# Mutating a helical minibinder against YafO

The target is the mRNA interferase YafO from Pseudomonadaceae: MEDFRRYQASMREDLPDYFGYDAEYGSPREIAGCLEHIHLCIPPRKFPKYKKQFDRKCRKGDPENDVALVYTRGLLEPNRFCILGILVPDAHKQSNNNQLMLYLGRLARQFKYDN

The starting design is a 65-residue minibinder: MLTEKDKEKLKELAEILIEIFENEKKMLKKSNNPEDKKIFKEVMRSFRKFMERILEKMEEDKKEK

Predicted structure:
Amino acid sequence: MEDFRRYQASMREDLPDYFGYDAEYGSPREIAGCLEHIHLCIPPRKFPKYKKQFDRKCRKGDPENDVALVYTRGLLEPNRFCILGILVPDAHKQSNNNQLMLYLGRLARQFKYDN
Amino acid sequence: MLTEKDKEKLKELAEILIEIFENEKKMLKKSNNPEDKKIFKEVMRSFRKFMERILEKMEEDKKEK
């Protein structure tokens, strides 16, 4: 948890080499703005230093290493974060599972309304 | 062969999984949606497999002093 907390407290400047692209999920529409995710490498794998965070994504055709950490932030306290789930393997495919994403969205809303 | 930094990162991932489990347990106690318990059980299967994968990587290197 220390790497995640430091990464967020530094406003993403303290970027661990196994943390990658960090973005919001935009679909399904019901969870837009509720869920954020970070692409991960599983150590000893790491993202090359020359890659900007935006380019740190899983290669096509490598579902075993397609990993996403799903989290949200507080609504009233945006410095509070909640790690909600991890999508592994084939994180991109799992994010197309609406039932799963709606579940994570319900958890995210609960955290946001409580924080 | 894992470096000490690699072992620290794997430990970080294991701690993240434990935190996810604790967070989901708390939130499910407050949930009014009956489907949530079913989906949680499915998610827990994936978590267990991923934890096993992390622990296997750590054990492959555990003999070194």
């Amino acid at each position: 948890m220390e790497d995640f907390r430091r990464y967020q407290a530094s406003m993403r400047e303290d970027l661990p080499d196994y943390f990658g692209y960090d973005a919001e999920y935009g679909s399904p529409r019901e969870i837009a703005g509720c869920l954020e995710h970070i692409h991960l490498c599983i150590p000893p794998r790491k993202f090359p230093k020359y890659k900007k965070q935006f380019d740190r994504k899983c290669r096509k055709g490598d579902p075993e290493n397609d990993v996403a950490l799903v989290y949200t932030r507080g609504l009233l306290e945006p410095n509070r974060f909640c790690i909600l789930g991890i999508l592994v393997p084939d994180a991109h495919k799992q994010s197309n599972n609406n039932q799963l994403m709606l579940y994570l969205g319900r958890l995210a809303r609960q955290f946001k309304y409580d924080n | 062969m894992l470096t000490e930094k690699d072992k620290e990162k794997l430990k970080e991932l294991a701690e993240i999984l434990i935190e996810i489990f604790e967070n989901e347990k708390k939130m499910l106690k407050k949930s009014n949606n009956p489907e949530d318990k079913k989906i949680f059980k499915e998610v827990m299967r994936s978590f267990r497999k991923f934890m096993e994968r992390i622990l296997e990587k750590m054990e492959e290197d555990k003999k070194e002093k």

The binder lays two helices across the target. Helix 1 runs past the target's P43 and P44 loop, its N-terminus and the strand from C82 to I86. Helix 2 reaches from the target helix carrying Y103 to a hydrophobic patch around target I42 and V88. All structures and binding effects described here are inferred by computation, and none has been observed experimentally.

Each design mutates the running best, initially the starting design. Mutated positions always belong to the binder.

## The Y103 helix and the neighboring strand

The binder is modified through M27F, and its predicted affinity for the target rises. In helix 1, M27 lies against target L84, L107, Q110 and F111. F27 keeps L107 and Q110 but trades the others, and a backbone hydrogen bond to Q110, for Y103 and R106. A flat, rigid ring probably covers this helix face better than a flexible methionine. The design becomes the running best.

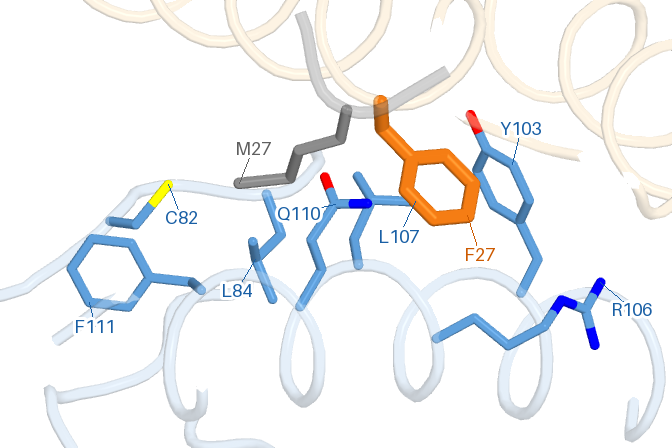
M27F beside target Y103, R106, L107 and Q110, with the old side chain in gray, the new one in orange and target residues in blue. Dashes in these pictures mark polar contacts in a single prediction; the text goes by what most predictions agree on, which may be fewer bonds.

The predicted affinity of the D6E+E24N variant, set against the running best, comes out ahead. Position 6 touches target P44 with either acid. N24 keeps the hydrogen bond that E24 makes to target Y103, gives up packing against Y103 and L107, and adds a hydrogen bond to the backbone of target L84. A short, neutral amide may suit this largely nonpolar spot better than a carboxylate, although neither mutation is tested alone. Both are carried forward.

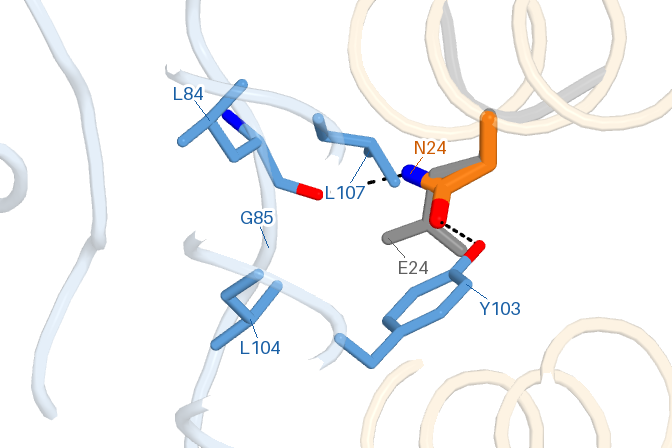
E24N near target L84, Y103 and L107.

## Polar contacts around the rim

The D36E+R53L variant is expected to keep about the affinity of the running best. In helix 2, E36 preserves the salt bridge to target R106 and the contact with Y103. L53 still touches target I42 but cannot make arginine's polar contacts with target E64 and N65. Those contacts appear dispensable, unless E36 compensates for them. Neither mutation is kept.

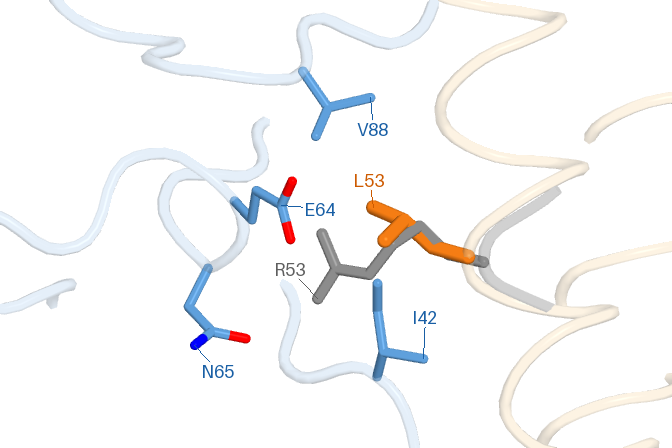
R53L beside target I42, E64 and N65.

For E12N+I39W, the computed effect on binding is neutral. E12 hydrogen-bonds to the target backbone from M1 to F4, close to the like charge of D3. N12 removes that charge and keeps the bonds except the one to F4. W39 adds target N97 to isoleucine's contacts with Q99, L100 and Y103, while binder E42 loses its hydrogen bond to N97. The larger side chain brings no net advantage in this pairing, and the running best stands.

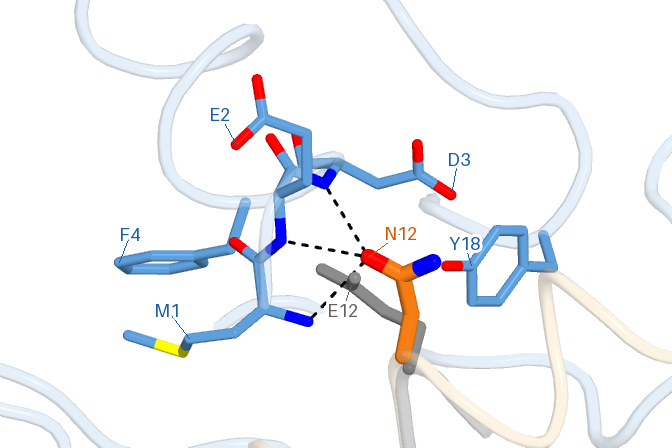
E12N at the target's N-terminus, M1 to F4.

With K9I+E42L, predicted binding gets worse. I9 still packs against target Y18 and P43 but loses lysine's salt bridge to D17. L42 gives up the hydrogen bond to target N97 and finds no lasting contact in its place. Both mutations remove a polar partner for the target, a plausible cause of the decline, and both are discarded.

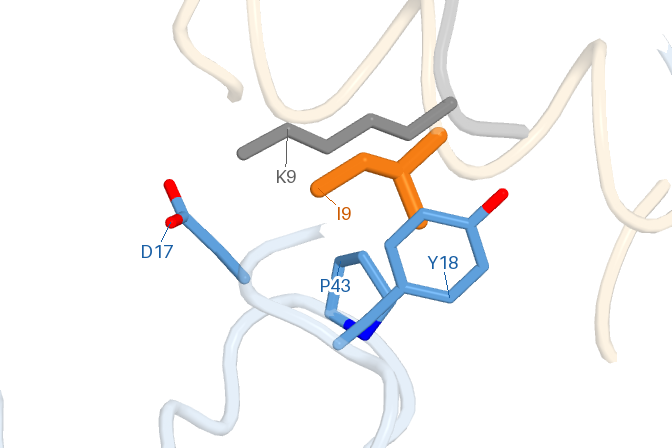
K9I beside target D17, Y18 and P43.

## The I42 and V88 patch

The binder is altered by L10I+F50Y, and its predicted affinity falls sharply. I10 touches target P43, as leucine does. F50 sits among target I42, V67, I86 and V88, and Y50 loses the V67 contact. Tyrosine's hydroxyl may be costly to bury in such a hydrophobic place, though the β-branched I10 could also disturb helix 1. The pair is rejected.

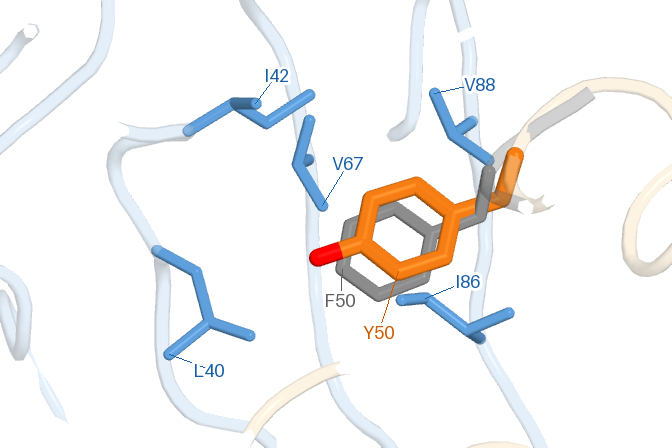
F50Y among target I42, V67, I86 and V88.

Set against the running best, R53F comes out behind in predicted affinity. F53 retains target I42 and loses the polar contacts with E64 and N65, while binder K57 slips off target P44. Leucine gives up the same polar contacts without a net penalty in its pairing, so a poor fit of the bulky ring may be part of the problem. Arginine stays.

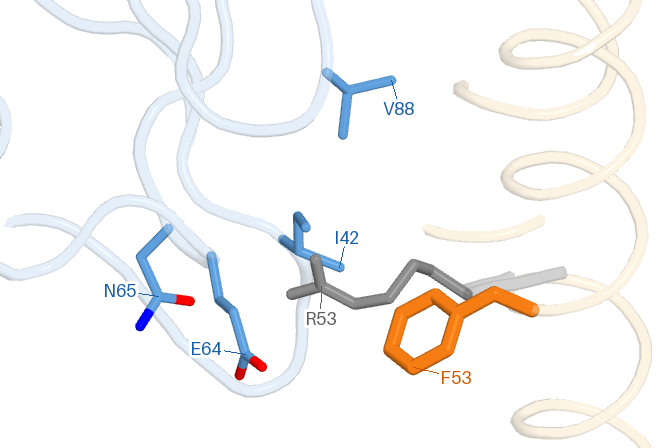
R53F near target I42, E64, N65 and V88.

## The target's N-terminus and nearby loops

The E12Q+E42M variant should bind about as well as the running best, according to the prediction. Q12 keeps hydrogen bonds to the target backbone from M1 to D3 and adds one to the D3 side chain. M42 only grazes target N97, so that hydrogen bond is gone. An amide again looks like an adequate substitute at position 12, but the design is not adopted.

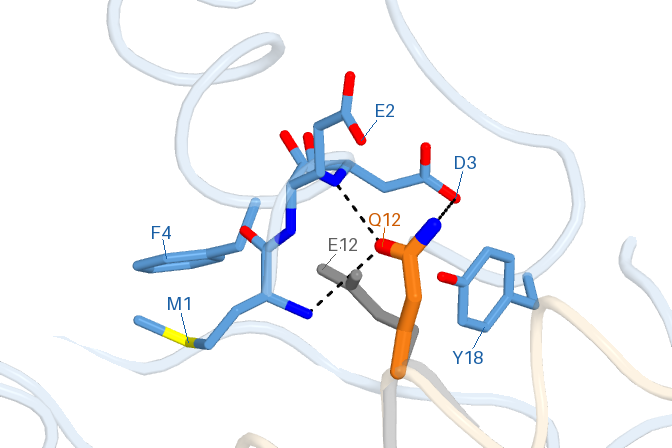
E12Q beside target M1, E2, D3 and F4.

For E12A+F40L, the computed effect is unfavorable. Alanine has no polar side chain to offer the target's N-terminus, and only a backbone-to-backbone hydrogen bond with M1 remains. L40 loses the marginal contact that F40 has with target Y103. The lost bonds at position 12 are the more visible explanation, though F40L might also loosen the binder's own core. Both are dropped.

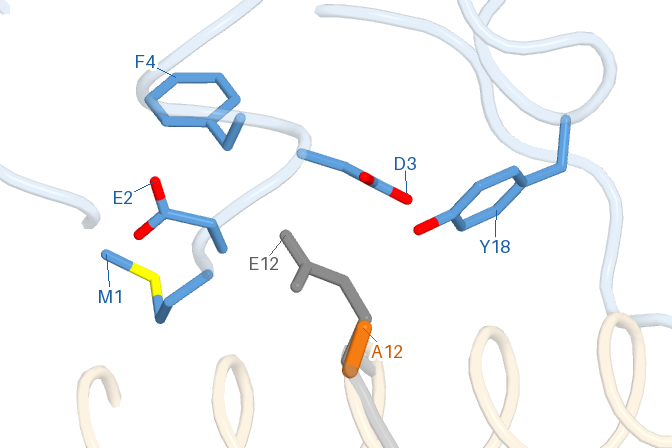
E12A facing target residues M1 to F4.

When it comes to K9Q+K49Y, predicted binding gets better. Q9 replaces the salt bridge to target D17 with a hydrogen bond and still packs against Y18 and P43, while binder K5 picks up a salt bridge to D17. In helix 2, Y49 extends lysine's contact with target P89 to V88, as suits a broad ring on a nonpolar loop. Binder R53 loses its hydrogen bonds to target E64 and N65.

Unlike isoleucine, glutamine at position 9 keeps a polar link to target D17, but the gain cannot be assigned to either mutation alone. This design becomes the running best.

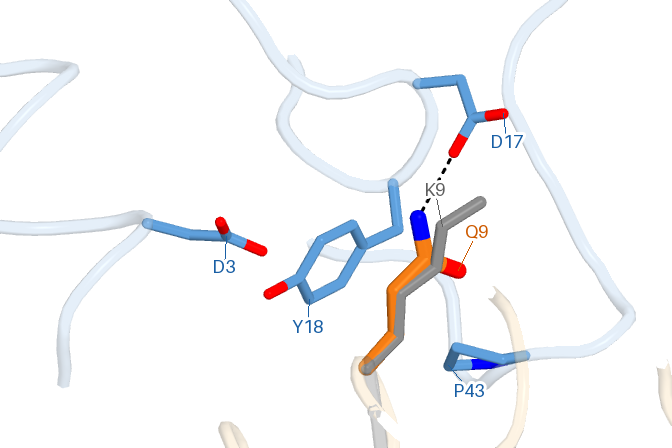
K9Q beside target D17, Y18 and P43.

## Helix 2 along target I86 to L100

With E8R+S46N introduced, the binder's predicted affinity holds steady. E8 has no stable target contact, whereas R8 forms a salt bridge with target D3. N46 keeps serine's hydrogen bond to target Q94, moves the backbone hydrogen bond from V88 to I86, and packs against I86. The new salt bridge may be worth little because water competes for exposed charges. The running best is unchanged.

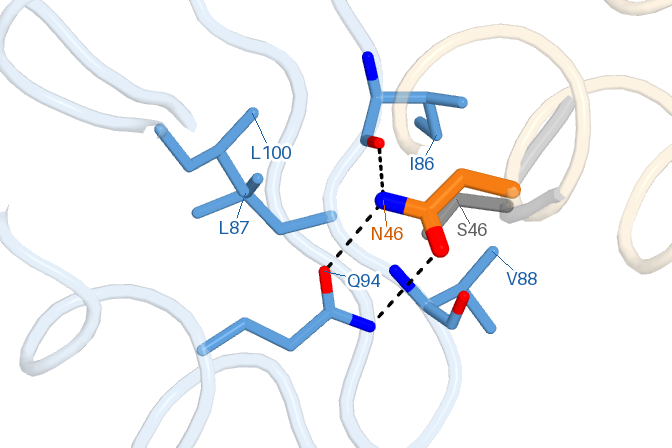
S46N near target I86, V88 and Q94.

The N23K+S46Q variant trails the running best in computed affinity. K23 still touches target C82 but loses asparagine's hydrogen bond to the backbone of I83. Q46 keeps the bond to target Q94 and packs against L87 and V88, yet no longer bonds to the backbone. Both longer side chains thus give up a backbone anchor, which may explain the result. Neither is retained.

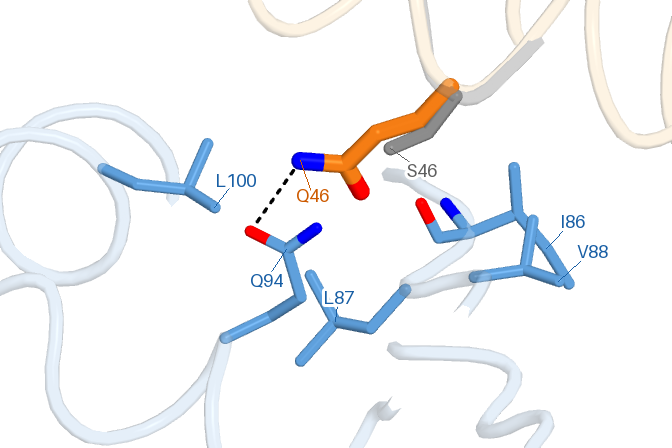
S46Q near target L87, V88 and Q94.

The E8R+F50A variant is predicted to roughly match the running best. R8 again pairs with target D3. A50 loses target I42, V67 and V88 and touches only I86, while binder L13 and L17 gain contacts with target I42 and I86, respectively.

That repacking, or R8, may offset the missing ring. The result suggests that phenylalanine is not essential here, and that any harm from tyrosine comes from adding a hydroxyl more than from losing a contact. The running best keeps E8 and F50.

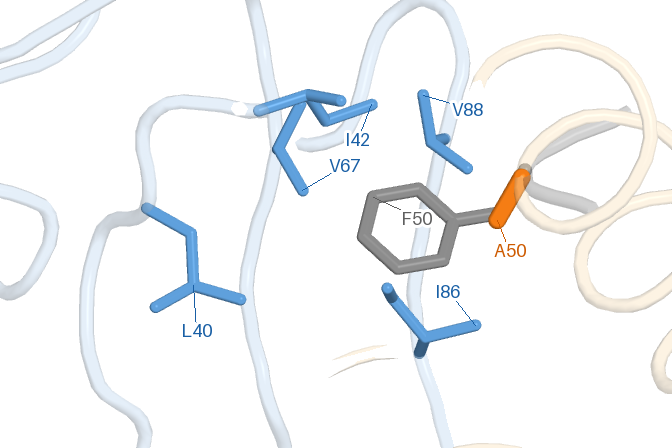
F50A in the patch formed by target I42, V67, I86 and V88.

For E22K+I39M, the modelled effect on binding is neutral. Position 22 makes no steady target contact with either charge. M39 covers the same target residues as isoleucine: Q99, L100 and Y103. Together with the tryptophan variant, this suggests that position 39 accepts hydrophobic side chains of quite different shapes. The pair is set aside.

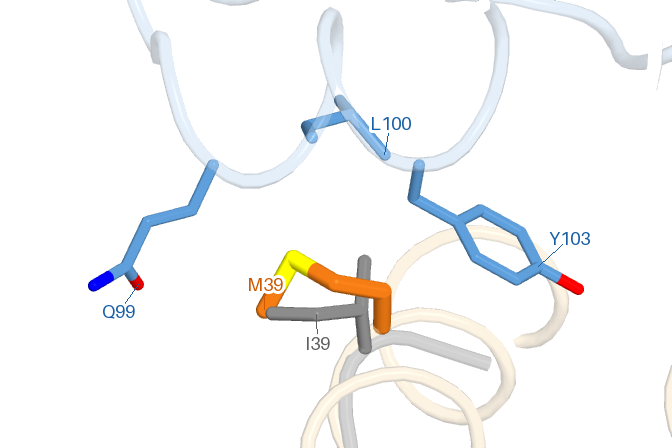
I39M against target Q99, L100 and Y103.

## Helix 1 and its flanks

In the case of E12D+R53W, predicted binding weakens. The shorter D12 keeps a negative charge near target D3 but loses the hydrogen bond to F4 and the packing against M1, E2 and D3. W53 spreads from target I42 onto E64, N65, V67 and V88, while binder F50 loses V67. The large ring may crowd its neighbor, so more contacts need not mean a better fit. Either mutation could be responsible, and both are rejected.

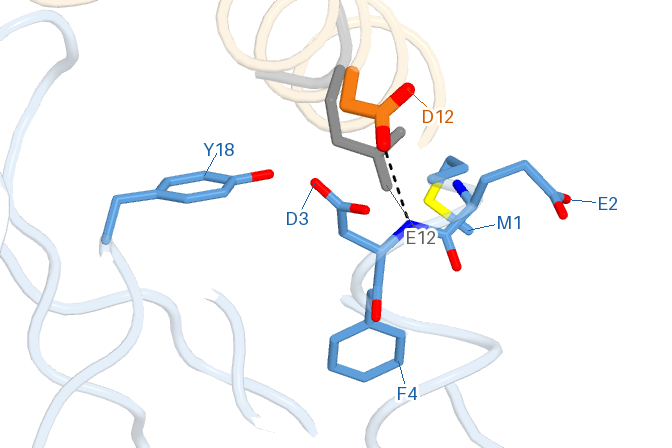
E12D beside target residues M1 to F4.

The binder is modified through K25E, and its computed affinity stays level. Neither lysine nor glutamate at this helix 1 position makes a lasting contact with the target, so the charge reversal has little to act on. K25 remains.

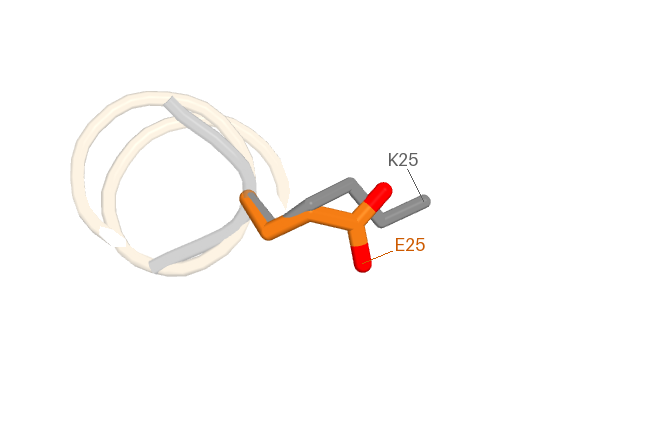
K25E, with no target residue close enough to be drawn.

Compared with the running best, E6F+I20V comes out behind in predicted affinity. F6 adds target P43 to the existing P44 contact. I20 spans the target strand from I83 to I86, but V20, one carbon smaller, reaches only L84 and G85. Thinner packing at the center of the interface is the likelier cause, although F6 cannot be excluded. Both are discarded.

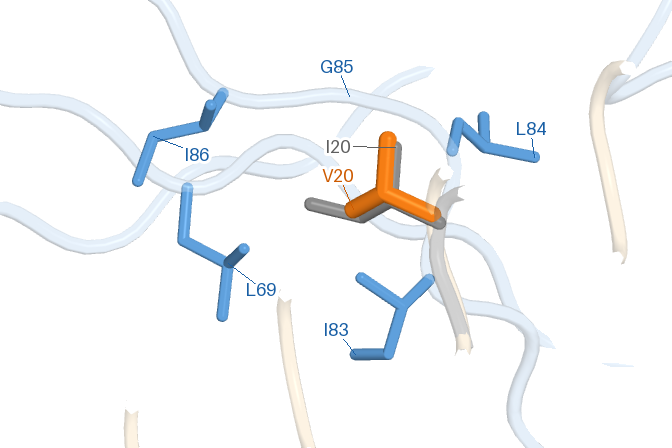
I20V over the target strand from I83 to I86.

The S46N variant is expected to keep the affinity of the running best. As before, asparagine holds on to target Q94 and exchanges the backbone bond to V88 for one to I86. On its own, then, the swap appears even, which implies that E8R adds little in their earlier pairing. Serine stays.

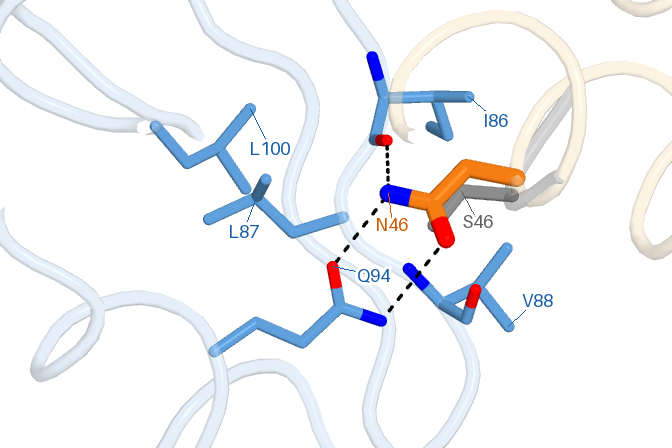
S46N beside target I86, V88 and Q94.

For E4K+K7T, the predicted effect is neutral. Both positions lie near the start of helix 1 and have no stable target contact before or after mutation. The interface is essentially unchanged, and neither is carried forward.

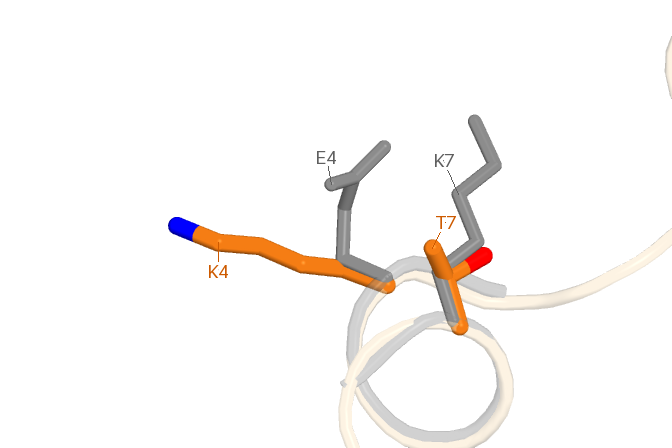
E4K+K7T, with no target residue near enough to be shown.

## What the target favors

The best design overall carries D6E+K9Q+E24N+M27F+K49Y. It is predicted to bind far better than the starting design, and its interface is modelled with confidence.

Its sequence is: MLTEKEKEQLKELAEILIEIFENNKKFLKKSNNPEDKKIFKEVMRSFRYFMERILEKMEEDKKEK

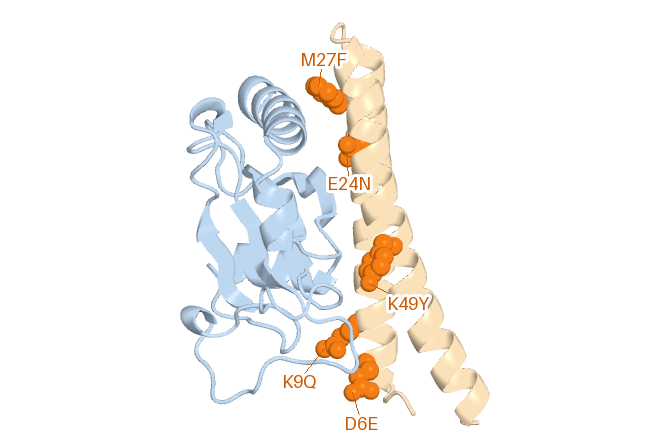
The final complex, with the target in pale blue, the binder in pale orange and the side chains that differ from the start as orange spheres.

The predictions favor a hydrophobic center held by well-placed hydrogen bonds. The clearest preference is for phenylalanine at binder position 27, against the target's Y103 helix. Most other evidence comes from paired mutations and is less certain. It favors isoleucine at 20 on the target strand, flanked by asparagines at 23 and 24 that bond to its backbone. On helix 2, it favors a hydrophobic residue at 39, serine or asparagine at 46, tyrosine at 49 and a nonpolar residue at 50.

At the rim, the predictions favor a polar partner for target D17 at binder position 9, such as glutamine, and glutamate or an amide at 12 to hold the target's N-terminal backbone. They argue against aromatic rings at 53 and, more tentatively, against tyrosine at 50, a smaller residue at 20, alanine or aspartate at 12, and longer side chains that give up the backbone bonds at 23 and 46. Changing charges away from the interface brings no predicted gain.